Biochemist: The target is an ABM domain-containing protein from Actinomycetes: MSYIRITRFSVDPSKADLAIERRATLIKTVRAGHPGLIDARLVRVDERSYLDIWRWESQAALDAASATVPGSPEAGAAFSVVENPTLEAQGELVDES

The starting minibinder is: MSVEEKIKEALENMKASIKAWFQMYGPAMESASEEQFKKIIASFENMLKAYEKRLEELLKELQ

The predicted pose of the binder on its target:
Amino acid sequence: MSYIRITRFSVDPSKADLAIERRATLIKTVRAGHPGLIDARLVRVDERSYLDIWRWESQAALDAASATVPGSPEAGAAFSVVENPTLEAQGELVDES
Amino acid sequence: MSVEEKIKEALENMKASIKAWFQMYGPAMESASEEQFKKIIASFENMLKAYEKRLEELLKELQ
Repeated sequence: MSYIRITRFSVDPSKADLAIERRATLIKTVRAGHPGLIDARLVRVDERSYLDIWRWESQAALDAASATVPGSPEAGAAFSVVENPTLEAQGELVDES
Repeated sequence: MSVEEKIKEALENMKASIKAWFQMYGPAMESASEEQFKKIIASFENMLKAYEKRLEELLKELQ
């Protein structure tokens, strides 16, 4: 059963394009090493606040990526342009339509 | 980009990753089981090893 992780973070509006670009680079790298990443959706909730919604094939796929992805240069580059990243929620995707 | 600039960038990325790690996992550590705590620490150690390897590679390029 697929598994969702939602991260919340803030971005200075002047850095928003850079944050999205570095996120895209990170996602490309993650997909190459972790084919269990199904998709990633970025939601802007106001001028500075975002919810980043990543869907994985399973919790095991998410756990495997969590062991190595934070240490990648692409993750560091993405984190360097955002503020206050927090784990908002995670859980099983039990229904979609 | 010069090797010096690459090293500075790697250090800034490492600092950002460490800060993000604590912001994301710090609250969970207060209530973590022994097993959860070991996994959290192992993830931190893996992150540090990855940056150490990156910095060592860059230092070799200074030749």

Structural biologist: Every structure and outcome here is a prediction, with no measurement behind it.

Biochemist: The first variant has isoleucine in place of Ala16, which rests against the target's Phe79 and Ser80, and asparagine in place of Met47, which covers its Pro70 and Gly71. Is it predicted to be a stronger or weaker binder than its parent, the starting design?

Structural biologist: A weaker one by prediction, so the parent stays. No reliable binding arrangement emerges. Crowding at binder position 16 or lost nonpolar contact at 47 could be responsible.

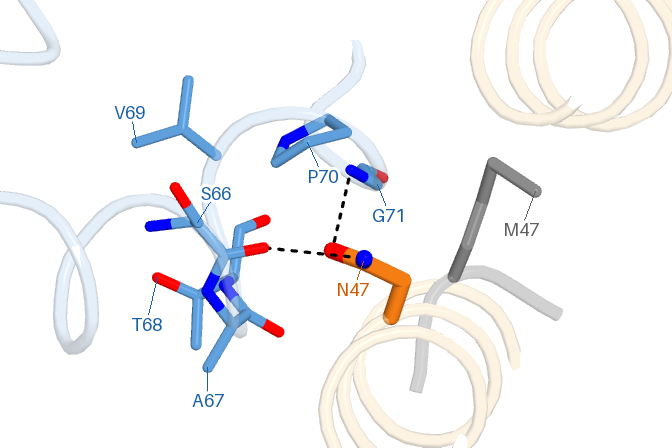
Asparagine in place of Met47, with the old side chain gray, the new one orange, and target residues including Pro70 and Gly71 blue. The close-ups each come from a single predicted structure, whose polar contacts are dashed; the text follows the consensus of the predictions, so the two can differ.

Biochemist: Next come glutamate in place of Asn13, valine in place of Ala20, glutamine in place of Ala50 and lysine in place of Tyr51. Asn13 touches target Gly76, Ala20 target Phe79, and the other two target Gly71. Is this expected to strengthen or weaken binding?

Structural biologist: It is predicted to weaken it, and the changes are dropped. The binder's placement is uncertain, so contacts cannot tell us why.

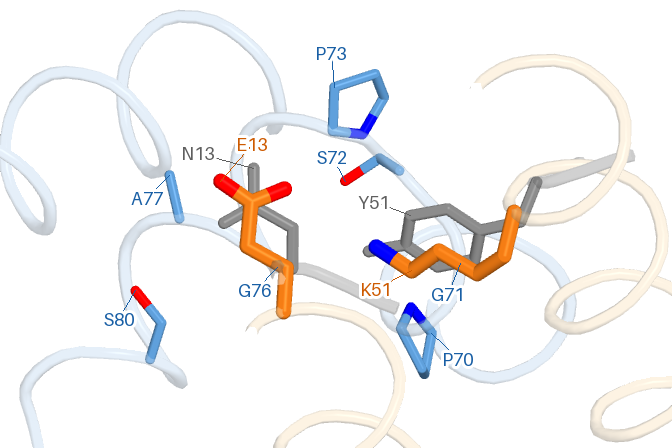
Lysine in place of Tyr51 and glutamate in place of Asn13, with target Gly71 and Gly76.

Biochemist: How would you classify alanine in place of Gln23 with isoleucine in place of Met47? Gln23 hydrogen-bonds to target Asn84 and touches Pro85, while Met47 covers target Pro70 and Gly71.

Structural biologist: Neutral for predicted affinity, so the parent stands. Ile47 covers the same patch, while Ala23 only grazes target Pro85. The bond to Asn84 seems dispensable.

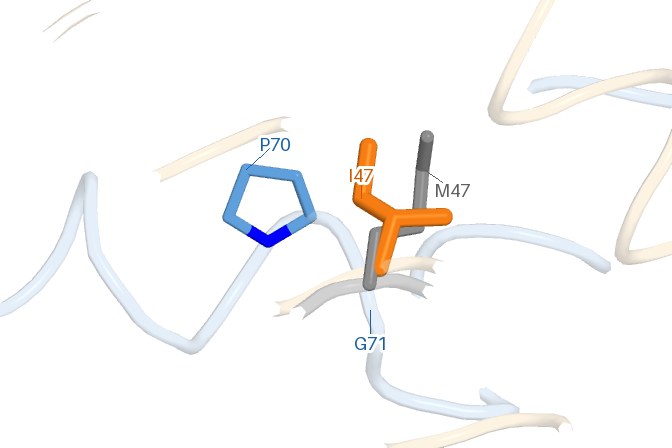
Isoleucine in place of Met47, with target Pro70 and Gly71.

Biochemist: What do you expect from glycine in place of Asn13, isoleucine in place of Met24, leucine in place of Ala28 and arginine in place of Gln36? Asn13 meets target Gly76, and Met24 meets target Phe79, Pro85 and Thr86. The others make no lasting contact.

Structural biologist: Predicted binding is greatly improved, and this becomes the parent. Leu28 reaches target Leu87 and Gln90, and Arg36 forms a salt bridge with target Asp63. Ile24 lies against target Phe79 and Thr86. Gly13 only brushes target Gly76, whose backbone now hydrogen-bonds to binder Ser17. The added nonpolar contact and charge pair plausibly help, though no change can be credited alone.

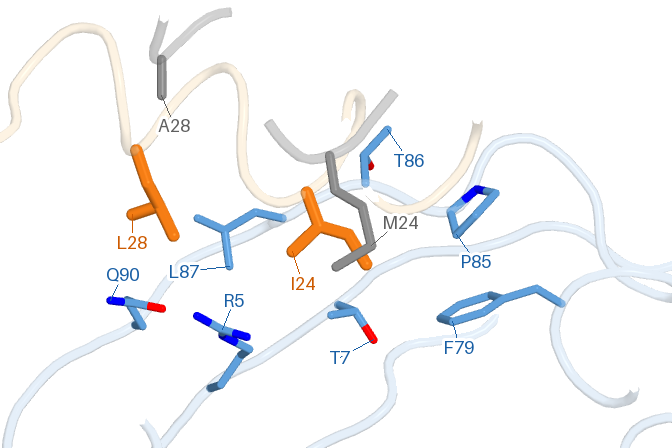
Isoleucine in place of Met24 and leucine in place of Ala28, with target Phe79, Thr86, Leu87 and Gln90.

Biochemist: Take glycine in place of Ala16, serine in place of Ala20, methionine in place of Ile24 and alanine in place of Leu28. The first three positions surround target Phe79, and Leu28 meets target Leu87 and Gln90. Helps, hurts or neutral?

Structural biologist: It hurts predicted binding badly, so the parent stays. The binder shifts, Met24 moves onto target Arg5, Ser66 and Pro70, and Ala28 has no steady partner. Binder Tyr25 also loses its hydrogen bond to target Arg5. Trimming nonpolar side chains probably loosens the fit.

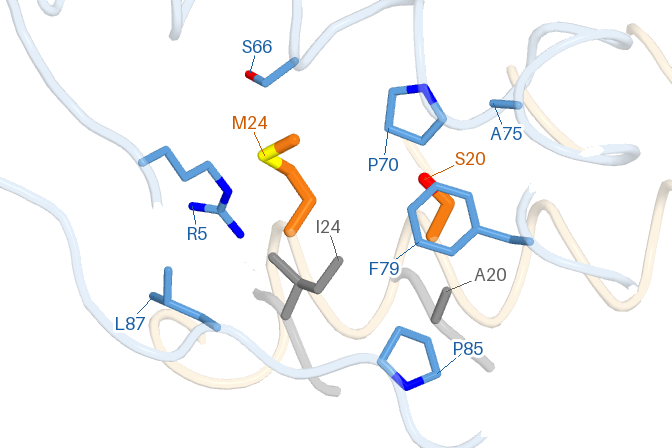
Methionine in place of Ile24 and serine in place of Ala20, with target Arg5, Ser66, Pro70 and Phe79.

Biochemist: I'm curious about threonine in place of Ala16, beside target Phe79 and Ser80, with arginine in place of Met47, over target Pro70 and Gly71. Is the target expected to be held more firmly?

Structural biologist: No, far less firmly as modelled, and neither change is kept. No convincing complex forms. Threonine may crowd a close contact, and arginine's charge may suit the proline surface poorly.

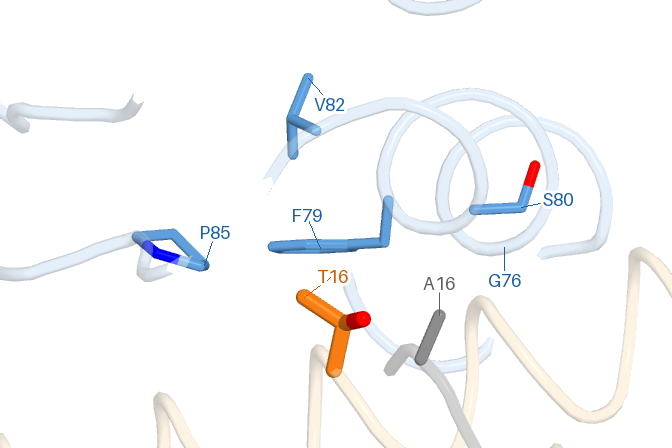
Threonine in place of Ala16, with target Phe79 and Ser80.

Biochemist: Now leucine in place of Ala16, histidine in place of Tyr25, isoleucine in place of Leu28 and threonine in place of Ala50. On the target, Ala16 touches Phe79 and Ser80, Tyr25 hydrogen-bonds to Arg5 and Ser66, Leu28 meets Leu87 and Gln90, and Ala50 meets Gly71. Is predicted binding stronger or weaker?

Structural biologist: Much weaker by prediction, so the parent remains. There is no dependable structure to read, though enlarging binder Ala16 is again a suspect.

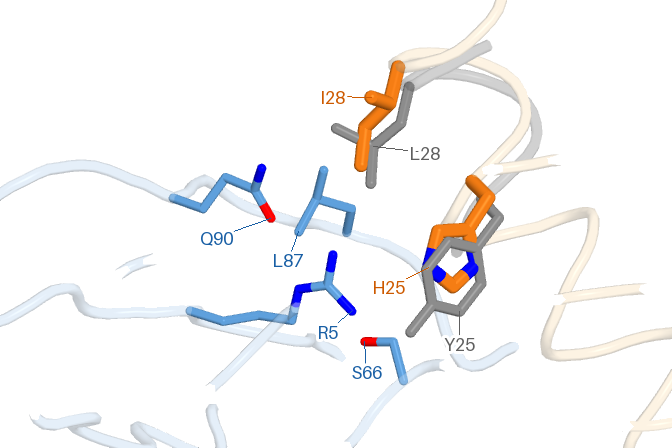
Isoleucine in place of Leu28 and histidine in place of Tyr25, with target Arg5, Ser66, Leu87 and Gln90.

Biochemist: Does leucine in place of Ile24, with phenylalanine in place of Tyr25, strengthen or weaken modelled binding? Ile24 touches target Phe79 and Thr86, and Tyr25 bonds to target Arg5 and Ser66.

Structural biologist: It is predicted to weaken it, and is set aside. Leu24 keeps those neighbours and adds target Thr7 and Leu87, but Phe25 merely leans on target Ser66. Losing the tyrosine hydroxyl and its hydrogen bonds may outweigh the extra packing.

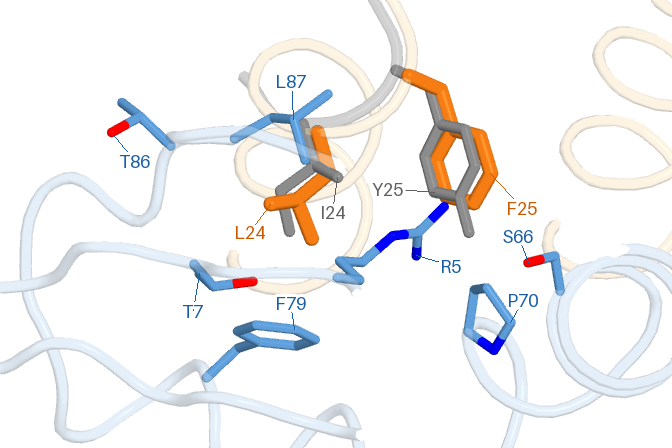
Leucine in place of Ile24 and phenylalanine in place of Tyr25, with target Arg5, Ser66, Phe79 and Thr86.

Biochemist: Classify aspartate in place of Ser17, phenylalanine in place of Tyr25, tyrosine in place of Met47 and phenylalanine in place of Tyr51. Ser17 bonds to the target's Gly76 backbone and Tyr25 to its Arg5 and Ser66, while Met47 and Tyr51 both touch its Gly71.

Structural biologist: Sharply affinity-reducing in the prediction, so nothing carries forward. The binder cannot be placed reliably. Aspartate cannot normally donate a hydrogen bond as serine does, which may compound the loss of Tyr25's hydroxyl.

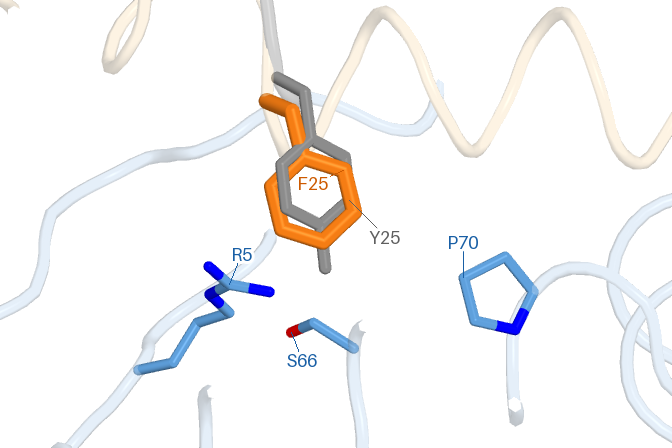
Phenylalanine in place of Tyr25, overlaid on the parent's pose, with target Arg5, Ser66 and Pro70.

Biochemist: What is expected of histidine in place of Ile24, which touches target Phe79 and Thr86, and proline in place of Arg36, which pairs with target Asp63?

Structural biologist: Binding is predicted to be severely impaired, and the parent stays. No trustworthy arrangement appears. Histidine brings polarity to a largely nonpolar patch, while proline removes a charge and may distort the second helix.

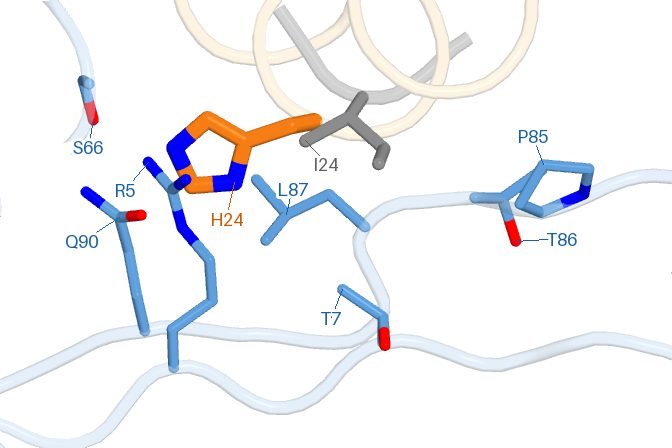
Histidine in place of Ile24, overlaid on the parent's pose, with target Pro85, Thr86 and Leu87.

Biochemist: Rate aspartate in place of Tyr25, the partner of target Arg5 and Ser66, with lysine in place of Glu57, which has no steady target contact.

Structural biologist: It helps predicted binding, and this variant becomes the parent. Asp25 forms a salt bridge with target Arg5. Binder Ser17 and Gln23 gain hydrogen bonds to the target backbone at Pro70 and Pro85 respectively, although some packing elsewhere goes. Lys57 still has no partner, so the new charge pair is the likelier cause, but it is not tested alone.

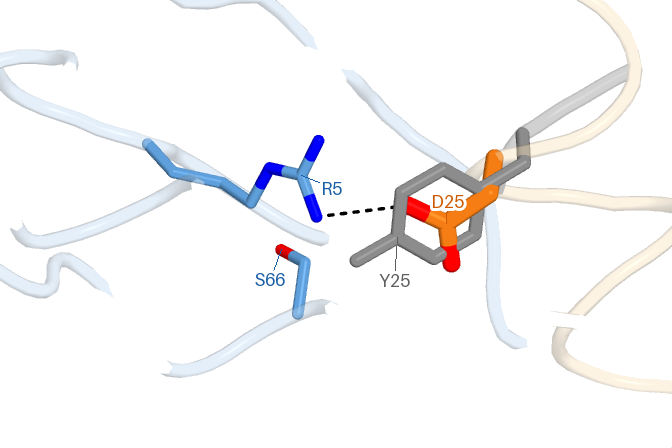
Aspartate in place of Tyr25, with target Arg5 and Ser66.

Biochemist: Is the target predicted to be bound more firmly with leucine in place of Ala20, against target Phe79, and lysine in place of Arg36, paired with target Asp63?

Structural biologist: No, much less firmly by prediction, so both are dropped. Lys36 keeps the salt bridge, and Leu20 touches target Phe79 and Pro85. However, binder Ser17 and Gln23 lose their bonds to the target backbone at Gly76 and Pro85. Leucine's bulk may wedge the helix away.

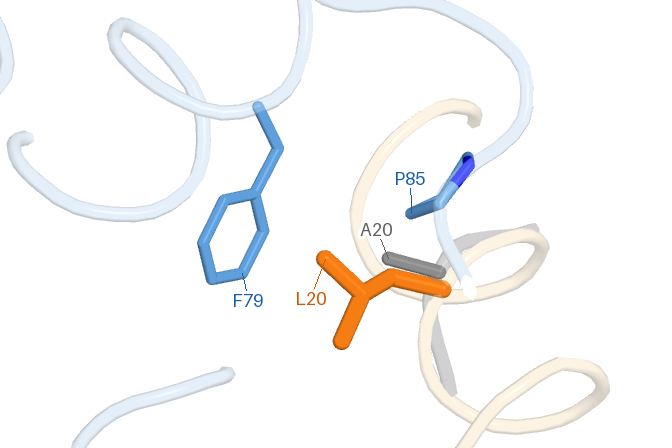
Leucine in place of Ala20, with target Phe79 and Pro85.

Biochemist: Consider glutamate in place of Lys8, which has no lasting target contact, and asparagine in place of Gln23, which bonds to the target's Pro85 backbone and touches its Thr86. Is binding expected to be stronger or weaker?

Structural biologist: Neither; predicted binding is about the same, and the parent is retained. Asn23 still touches target Thr86, and its backbone hydrogen-bonds to that of target Leu87. One bond may compensate for the other.

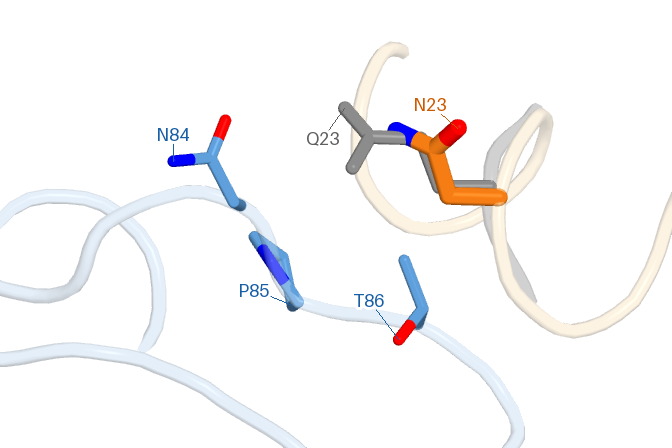
Asparagine in place of Gln23, with target Asn84, Pro85 and Thr86.

Biochemist: Does proline in place of Leu28, with methionine in place of Arg54, strengthen or weaken computed binding? Leu28 meets target Leu87 and Gln90, while Arg54 bonds to the target's Gly71 backbone and touches its Pro73.

Structural biologist: It is predicted to weaken it greatly, so the parent stands. Pro28 loses contact, and Met54 keeps only target Pro73. Binder Arg36 also loses its bridge to target Asp63. Lost packing, a lost hydrogen bond and helix distortion could all contribute.

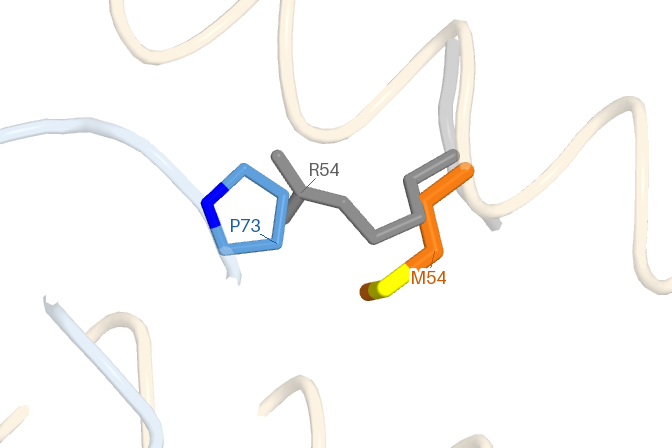
Methionine in place of Arg54 beside target Pro73, with the parent overlaid on the variant's pose.

Biochemist: How do you classify valine in place of Ile24 with aspartate in place of Arg54? Ile24 now nestles among target Thr7, Phe79, Pro85, Thr86 and Leu87, and Arg54 meets target Gly71 and Pro73.

Structural biologist: Affinity-reducing as computed, and not kept. Val24 reaches only target Pro85 and Thr86, and Asp54 hardly meets the target. Both side chains seem too short.

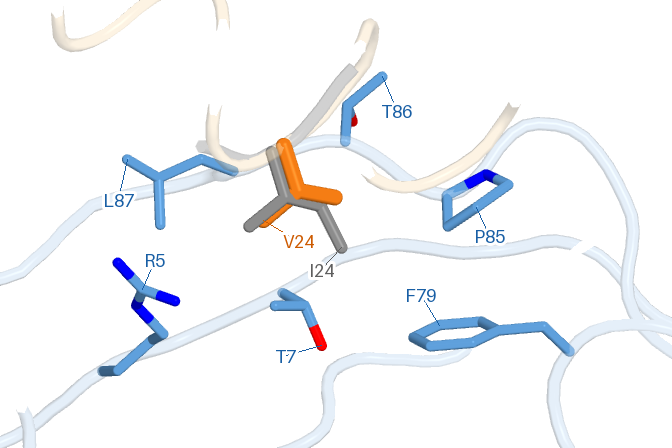
Valine in place of Ile24, with target Thr7, Phe79, Pro85, Thr86 and Leu87.

Biochemist: What do you expect from asparagine in place of Gln23, valine in place of Asp25, phenylalanine in place of Leu28 and asparagine in place of Ser43? Gln23 and Ser43 bond to the target backbone at Pro85 and Ser66, Asp25 pairs with target Arg5, and Leu28 meets target Leu87 and Gln90.

Structural biologist: Predicted binding is heavily impaired, so the parent stays. Asn23 and Phe28 keep their positions' contacts, but Val25 has no steady partner, and Asn43 rests on target Ser66 and Ala67 without the hydrogen bond. Binder Lys39 also loses a salt bridge to target Asp63. The missing polar links probably explain the drop.

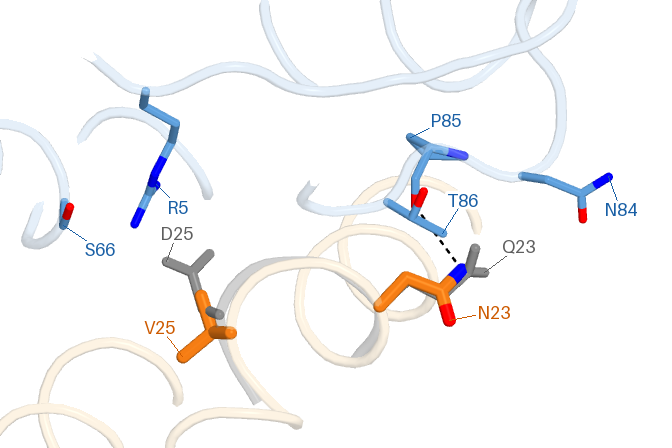
Asparagine in place of Gln23 and valine in place of Asp25, with target Arg5, Ser66, Pro85 and Thr86.

Biochemist: Which design comes out best?

Structural biologist: The one carrying Gly13, Ile24, Asp25, Leu28, Arg36 and Lys57, with a confidently modelled interface and far better predicted binding than the start: MSVEEKIKEALEGMKASIKAWFQIDGPLMESASEERFKKIIASFENMLKAYEKRLEKLLKELQ

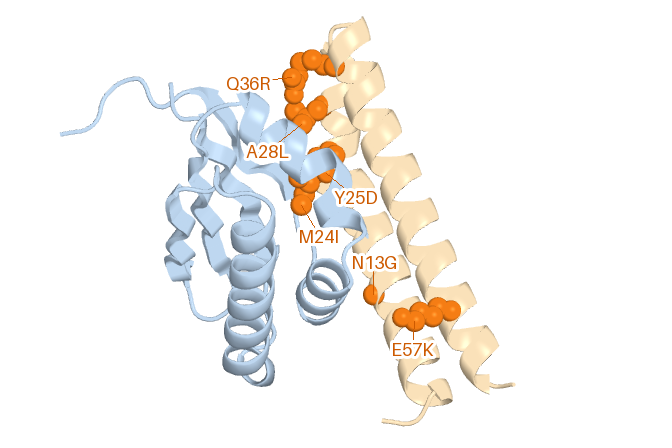
The final complex, with the target pale blue, the binder pale orange and side chains that differ from the start as orange spheres.

Biochemist: So what does this target want from a binder?

Structural biologist: The changes come in groups, so individual preferences are inferred. On the binder's first helix, the predictions favor small alanines at 16 and 20 against target Phe79, isoleucine at 24 among target Phe79, Thr86 and their neighbours, and leucine at 28 against target Leu87 and Gln90. Around that nonpolar core, they favor aspartate at 25 for target Arg5 and serine at 17 for the target backbone. Binder position 23 is more forgiving.

On the second helix, they favor positive charges at 36 and 39 for target Asp63, and methionine or isoleucine at 47 over target Pro70 and Gly71. Binder Ser43 and Arg54 supply hydrogen bonds to the target backbone. The predictions argue against extra bulk at binder positions 16 and 20, a shorter or polar residue at 24, a nonpolar one at 25, a polar or charged one at 47, and proline within either helix.